A helical minibinder against a putative PIN family toxin

A phenylalanine on one of the target's helices lay at the centre of the site, amid a hydrophobic patch with polar and charged edges. The target was a putative toxin-antitoxin system toxin component of the PIN family, from an Omnitrophica bacterium, and the sequence may represent one domain of it. The binder had 65 residues and two helices. All structures and binding outcomes here were computed, not measured.

Target sequence: MKILFDANVIISGFVSQGYSFDVIKDAASKHEVYCTEYLLKETQKSLSTKFPLSREAINSIINTVKKQFIEGKTANTVEKISRDPKDDQILADAVTNDIDIIITGDKDLLELKNYKGIKIIMPKDYWKL

Starting binder: QRRRRSSSFSLFIAIYRFLSRMKALQKAMKKLAEEFGNEEAVKAFEKLLKNKEKYFLEKIRKLQQ

Here is the predicted structure of the unmutated complex.
Amino acid sequence: MKILFDANVIISGFVSQGYSFDVIKDAASKHEVYCTEYLLKETQKSLSTKFPLSREAINSIINTVKKQFIEGKTANTVEKISRDPKDDQILADAVTNDIDIIITGDKDLLELKNYKGIKIIMPKDYWKL
Amino acid sequence: QRRRRSSSFSLFIAIYRFLSRMKALQKAMKKLAEEFGNEEAVKAFEKLLKNKEKYFLEKIRKLQQ
């Protein structure tokens, strides 16, 4: 399956020994985990605000994610689905790359449940796949 | 393919350990700054942060060889 994580799930998986790290690890070994330019930019922003890191360290982490995941295409057209442009971009990128599952903690995305055949689930629900 | 899967585990573990340590050090520095009068301890933590970054960057380079 083709899986897209949101930036907060990626960061959560790197900060704690919580289930988000185990989900990312299992998904990377069993499925096709995608990243997009938008996801990488959001992850970079979160790293710079949450950790006392140099640019070199942040760049090393982002380059590692980019190399370890499948880099997908940036969506050319973004439909207005929600009131949050960040959610609209994630959905557009997921459609453009034929993503099967979005894994997120964002309640607004989770309320959609399914968007154009794309399942939207919490990290804990990954194990039910 | 096969190498990508193996490298992903080692690299993600290295990132996990590094970020967990940087967060713990940031929290400790905040506490020391709030207590005042321990400027040398704050400088020591800043040096530890820089050393942890150097070690992390070296480890990432080795894992990507």

The binder's first helix laid Phe12, Ile15, Tyr16 and Leu19 around that phenylalanine, the target's Phe14, while its second helix reached the target near Ser54. Each trial mutated the template, meaning the best binder so far, and was judged against it.

1. For F9L/L11N, the predicted binding verdict was unfavorable. In the binder's first helix, Phe9 had rested on the target's Lys25 and Leu11 on its Thr64. The variant had no reliable pose. Both mutations reduced nonpolar surface, a plausible cause, but their effects could not be separated.

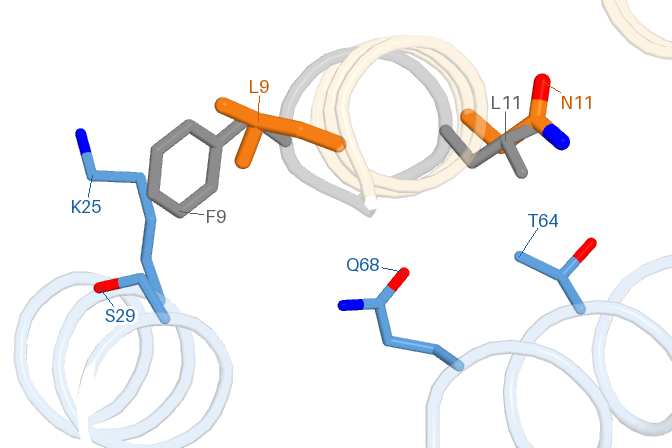
F9L/L11N near the target's Lys25 and Thr64, with old side chains gray, new ones orange and target residues blue. Here and below, any dashes link polar atoms that lie close in one sampled model; only those that persist from model to model count as bonds in the text.

2. Variant F9Y/K23S showed a predicted loss of affinity. Tyrosine kept the ring that had met the target's Lys25, adding a hydroxyl. Serine was probably too short to replace binder Lys23, which had hydrogen-bonded to the target's Lys50 backbone and leaned on its Phe51. Without a dependable pose, either mutation could have been responsible.

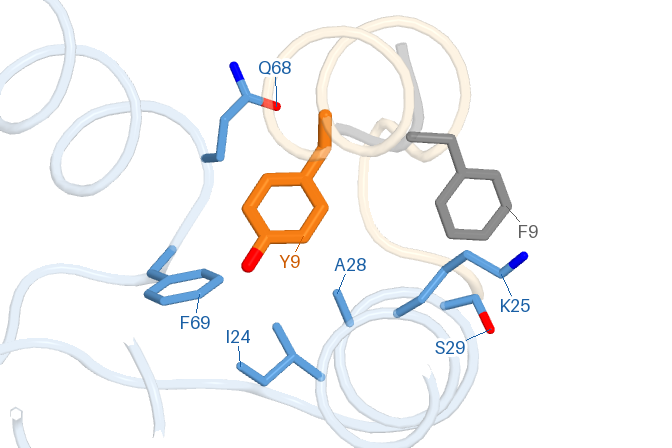
F9Y, laid onto the earlier design's pose, near the target's Lys25, Ala28 and Ser29.

3. Carrying Y16R/E53A, the binder was expected to bind worse than the template. Its Tyr16 had covered the target's Phe14 through Gln17, along with Phe21. Its Glu53, in the second helix, had hydrogen-bonded to the side chain and backbone of the target's Ser54, which an alanine side chain cannot do. The pose became uncertain, and the cause remained unresolved.

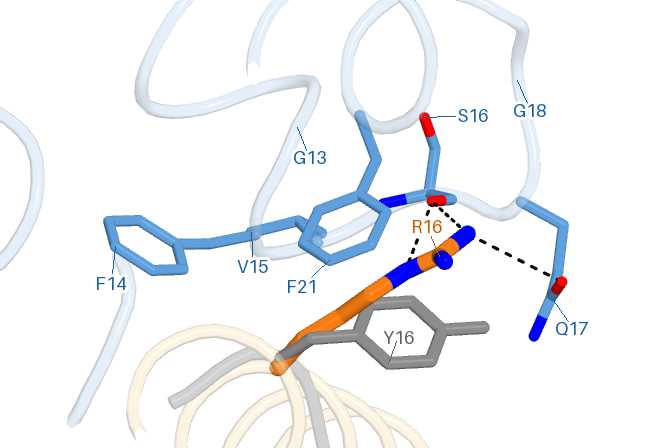
Y16R beside the target's Phe14, Ser16 and Phe21.

4. With F12G/L19N, the modelled association seemed to deteriorate, and no convincing pose emerged. Binder Phe12 had sat against the target's Phe14, Gln68 and Phe69, and binder Leu19 among its Phe14, Leu47, Phe51, Leu53 and Ile61. Glycine removes a ring and tends to loosen a helix, while asparagine is costly to bury among hydrocarbons.

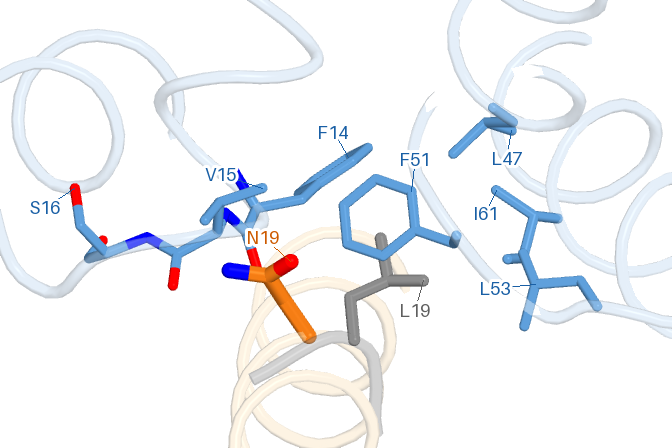
L19N, laid onto the earlier design's pose, among the target's Phe14, Leu47, Phe51 and Leu53.

5. The computed verdict on Q26M/Q64E was unfavorable. Binder Gln26 had lain against the target's Pro52, whereas Gln64, late in the second helix, had only grazed the target's Thr64 and Lys67. The variant could not be placed with confidence, and these modest contacts did not explain why.

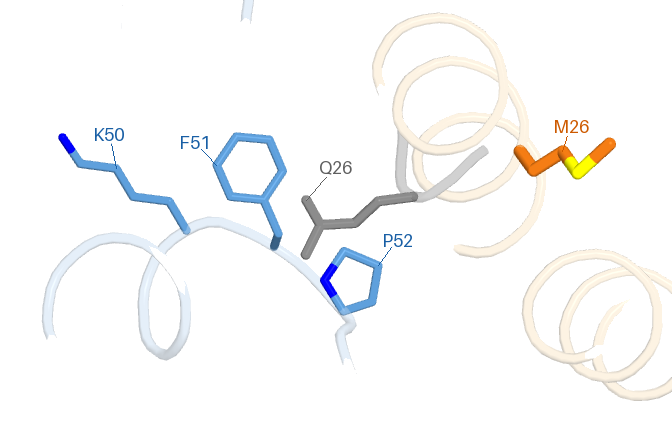
Q26M, laid onto the earlier design's pose, near the target's Phe51 and Pro52.

6. Variant I13D brought a predicted gain in affinity and became the template. Binder Ile13, in the first helix, had merely brushed the target's Phe21, but aspartate formed a salt bridge with its Lys25. Pairing that charge apparently outweighed the loss of the hydrogen bond from binder Lys23 to the target's Lys50 backbone.

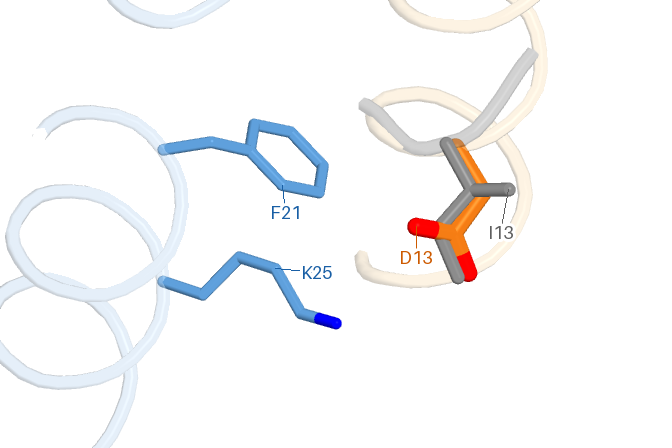
I13D beside the target's Phe21 and Lys25.

7. Carrying Q64E, the binder was predicted to bind much like the template, which was retained. Its Gln64 had by now acquired a hydrogen bond to the target's Thr64, and glutamate exchanged this for a salt bridge with the target's Lys67. One polar contact presumably paid for the other.

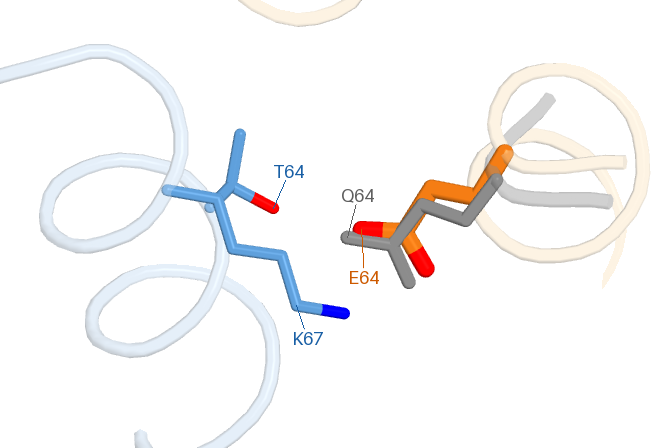
Q64E beside the target's Thr64 and Lys67.

8. With I60Y, the association appeared to weaken in the model. Ile60, in the binder's second helix, had scarcely reached the target's Ser60 and Thr64. Tyrosine settled against Ser60, and some contacts appeared elsewhere, but binder Phe18, Leu19 and Met22 lost their packing with the target's Ile61, Leu47 and Leu53, respectively. The larger ring may have shifted the helices at the expense of the hydrophobic core.

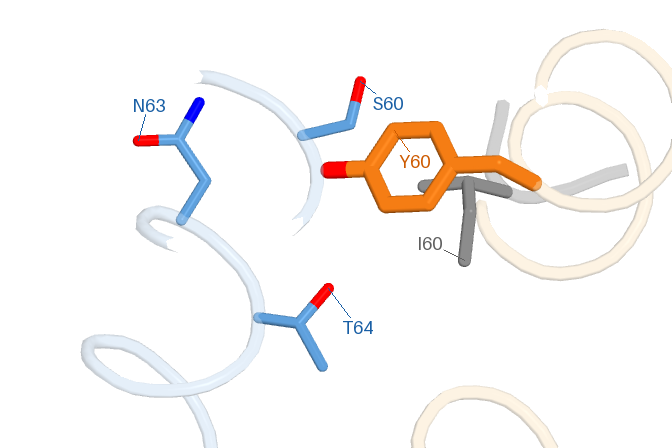
I60Y near the target's Ser60, Asn63 and Thr64.

9. For R4L/I15Y, the predicted verdict was strongly unfavorable, with no trustworthy pose. Binder Arg4 had made no lasting contact, while Ile15 had fitted between the target's Phe14, Ile61 and Thr64. Crowding by the bulkier tyrosine was the likelier cause, although neither mutation was tested alone.

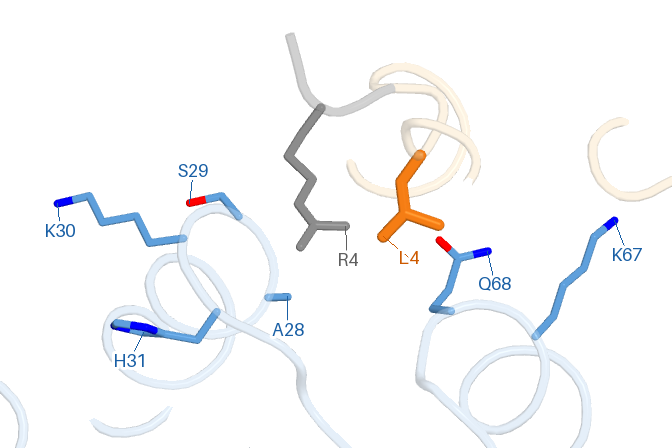
R4L, laid onto the earlier design's pose, near the target's Ser29, His31 and Gln68.

10. Variant S8T gave a computed gain in affinity and was carried forward. In the template, binder Ser8 had only skimmed the target's Gln68, whereas threonine both hydrogen-bonded to it and packed against it. The added methyl group probably helped to seat the hydroxyl. Binder Tyr16 also regained contact with the target's Gln17.

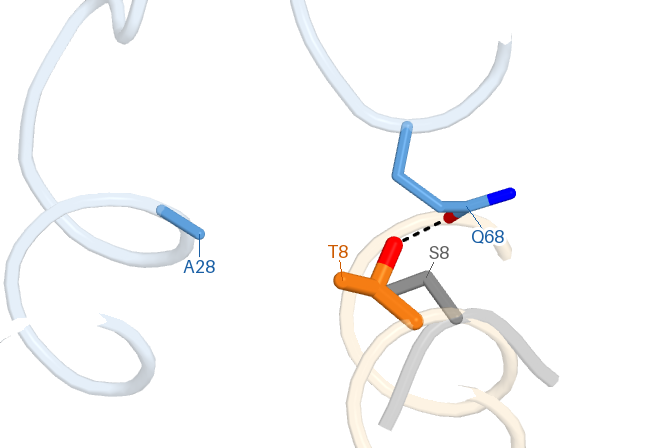
S8T near the target's Ala28 and Gln68.

11. Carrying S20R/A33K, the binder was expected to bind better, and both mutations entered the template. Its Ser20 had lightly touched the target's Phe14 and Val15, and arginine made only glancing contact with Val15. Binder position 33, farther along the first helix, had no steady contact before or after. The contacts did not account for the gain.

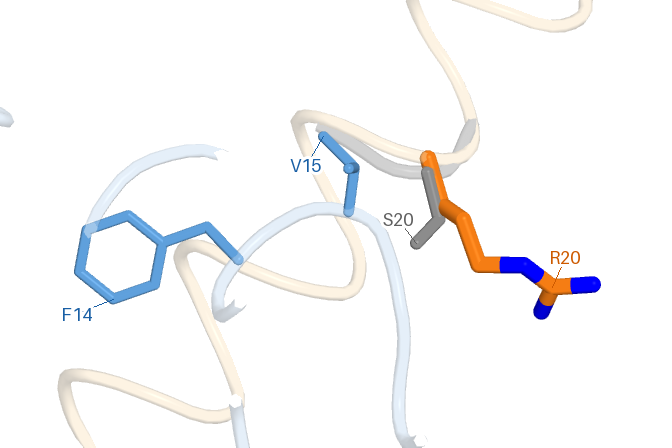
S20R near the target's Phe14 and Val15.

12. With F12L/E53L, the modelled association seemed to deteriorate sharply, leaving no reliable pose. Binder Phe12 had filled a pocket formed by the target's Phe14, Phe21, Ile24, Gln68 and Phe69, which leucine would fill less completely. Leucine at binder position 53 could not reproduce the hydrogen bonds to the target's Ser54. Either loss might have sufficed.

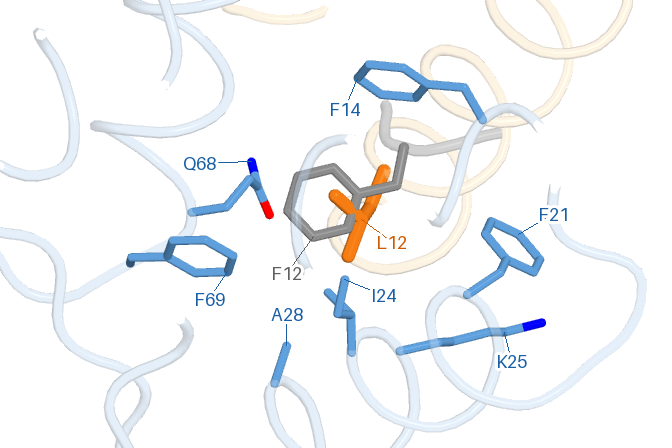
F12L among the target's Phe14, Phe21, Ile24, Gln68 and Phe69.

13. The computed verdict on L57K/Q64F was strongly unfavorable. Binder Leu57 had rested against the target's Glu56, and binder Gln64 had hydrogen-bonded to its Thr64. Lysine might have paired with the glutamate, but no credible pose supported that idea, and phenylalanine gave up a polar contact. Their separate costs remained unknown.

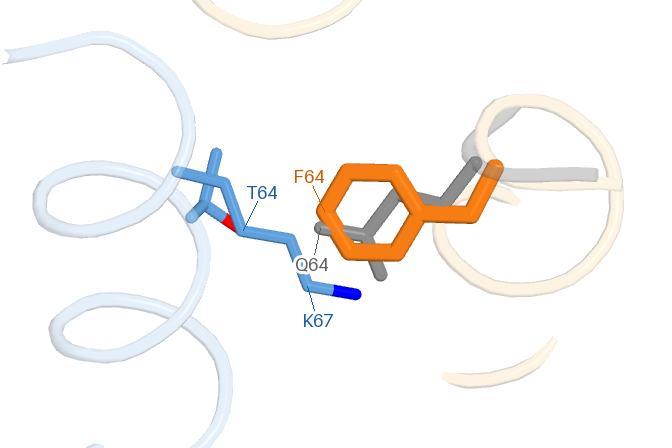
Q64F near the target's Thr64 and Lys67.

14. Variant E53A/Q64E showed a large predicted loss of affinity and had no dependable pose. Alanine removed the binder carboxylate that had held the target's Ser54, and it shortened a side chain that had also met the target's Ala57. Since Q64E alone had been neutral on an earlier template, suspicion fell on E53A.

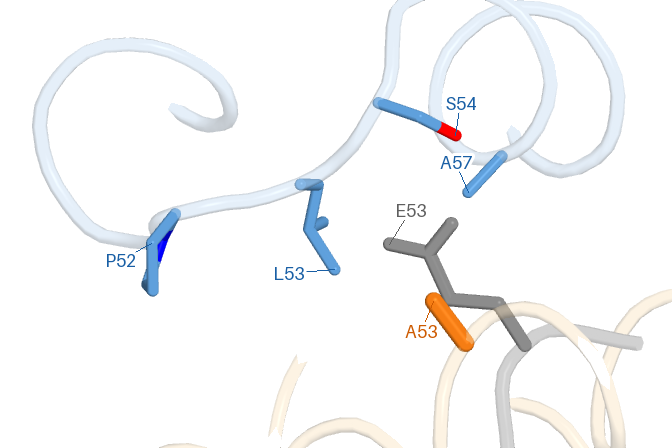
E53A near the target's Ser54 and Ala57.

15. Carrying Q64E alone, the binder was again predicted to bind like the template, and the mutation was not kept. A salt bridge to the target's Lys67 once more replaced the hydrogen bond to its Thr64. Because the template was the same as in trial 14, this result pointed to E53A as the source of that large loss.

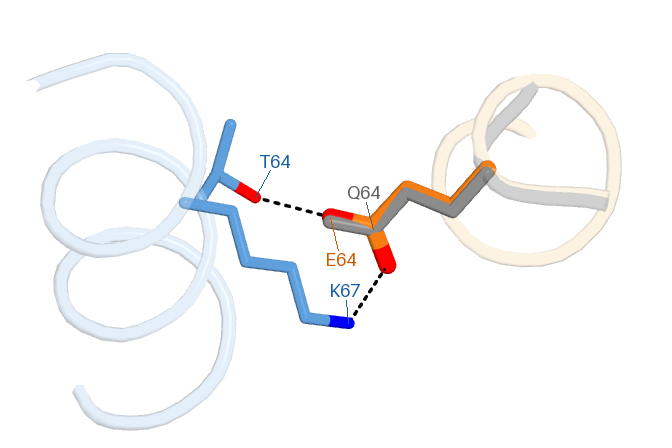
Q64E with the target's Thr64 and Lys67.

16. With R5V, the computed association seemed to hold, and the template stayed unchanged. Arg5, near the binder's amino terminus, had hydrogen-bonded to the backbone of the target's Ala28 and Ser29. Valine only brushed Ser29, and binder Tyr16 slipped from the target's Gln17. These peripheral contacts apparently contributed little.

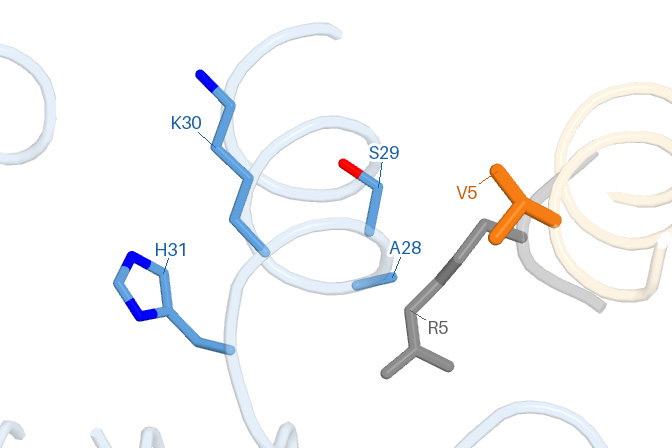
R5V near the target's Ala28 and Ser29.

17. For R5I/L57H, the predicted verdict was unfavorable. In the binder, Ile5 packed against the target's Ser29 without arginine's hydrogen bonds, His57 still met the target's Glu56, and Gln64 lost its bond to the target's Thr64. Given the tolerance for valine at position 5, histidine was the likelier cause, though this was not isolated.

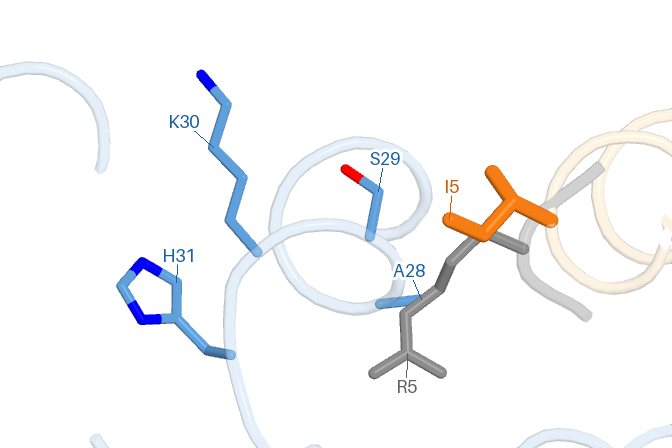
R5I beside the target's Ala28 and Ser29.

18. Variant Y16R/K52A gave a predicted gain in affinity and became the template. Binder Arg16 kept tyrosine's packing against the target's Phe14 and Phe21 while hydrogen-bonding to the backbone of its Gly13 and Ser16. Binder Arg5 lost its bond to the target's Ser29, and binder position 52 had no steady contact in either form. Arginine's long chain and hydrogen-bond donors plausibly suited this mix of rings and backbone, though K52A may have contributed. The loss in trial 3 thus seemed more attributable to E53A.

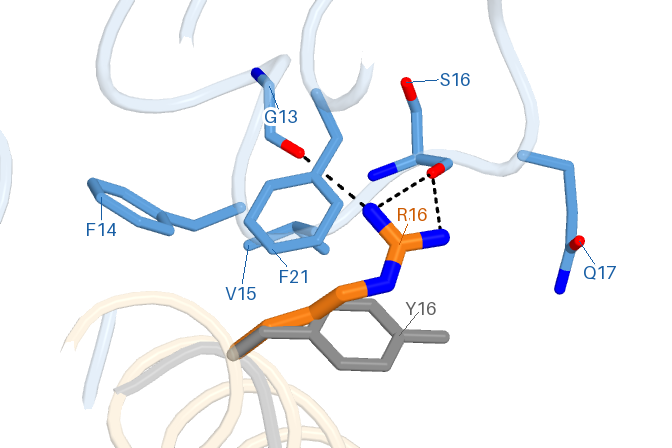
Y16R among the target's Gly13, Phe14, Ser16 and Phe21.

19. Carrying F9Q/I60H, the binder was expected to bind worse than the template. Its Gln9 still reached the target's Lys25 but lost the ring's contact with Ser29. Its His60 packed against and hydrogen-bonded to the target's Thr64, which isoleucine had hardly touched. That new bond evidently did not offset the lost ring, the new ring's bulk at position 60, or both.

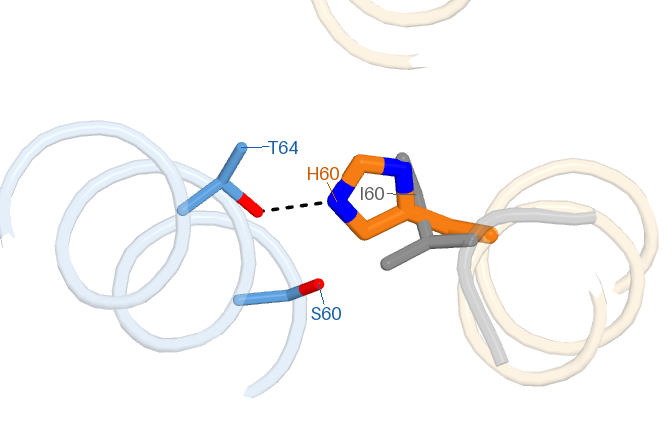
I60H near the target's Ser60 and Thr64.

The best design overall was the variant from trial 18, carrying S8T/I13D/Y16R/S20R/A33K/K52A. It was predicted to bind far better than the starting binder, with a confidently modelled interface. In that model, binder Arg20 hydrogen-bonded to the target's Val15 backbone, and binder Lys23 again bonded to the target's Lys50 backbone.

Final binder: QRRRRSSTFSLFDAIRRFLRRMKALQKAMKKLKEEFGNEEAVKAFEKLLKNAEKYFLEKIRKLQQ

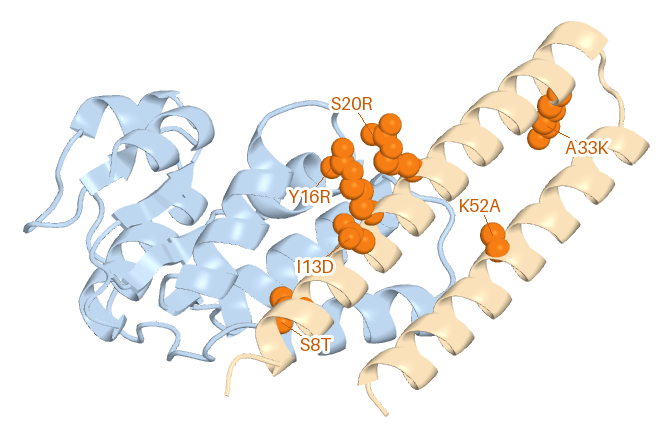
The final complex, with the target pale blue, the binder pale orange and side chains that differ from the start as orange spheres.

The predictions favored a hydrophobic core on the binder's first helix: an aromatic ring at position 12, and aliphatic side chains at 15 and 19, around the target's Phe14. Binder Phe18, Met22 and Phe56 extended that surface over the target's Leu53 and Ile61, although they were never varied.

Around the core, the models favored specific polar partners: threonine at binder position 8 for the target's Gln68, aspartate at 13 for its Lys25, and glutamate at 53 for its Ser54. Arginines at binder positions 16 and 20 served the target's backbone from Gly13 to Ser16, though each had arrived with a second mutation. Binder positions 5 and 64 tolerated valine and glutamate, respectively.

The predictions argued most clearly against removing binder Glu53 or placing a large ring at position 60. On the weaker evidence of paired mutations, they also discouraged shrinking Phe12, enlarging Ile15, making Leu19 polar, or replacing Phe9 or Leu57 in the binder.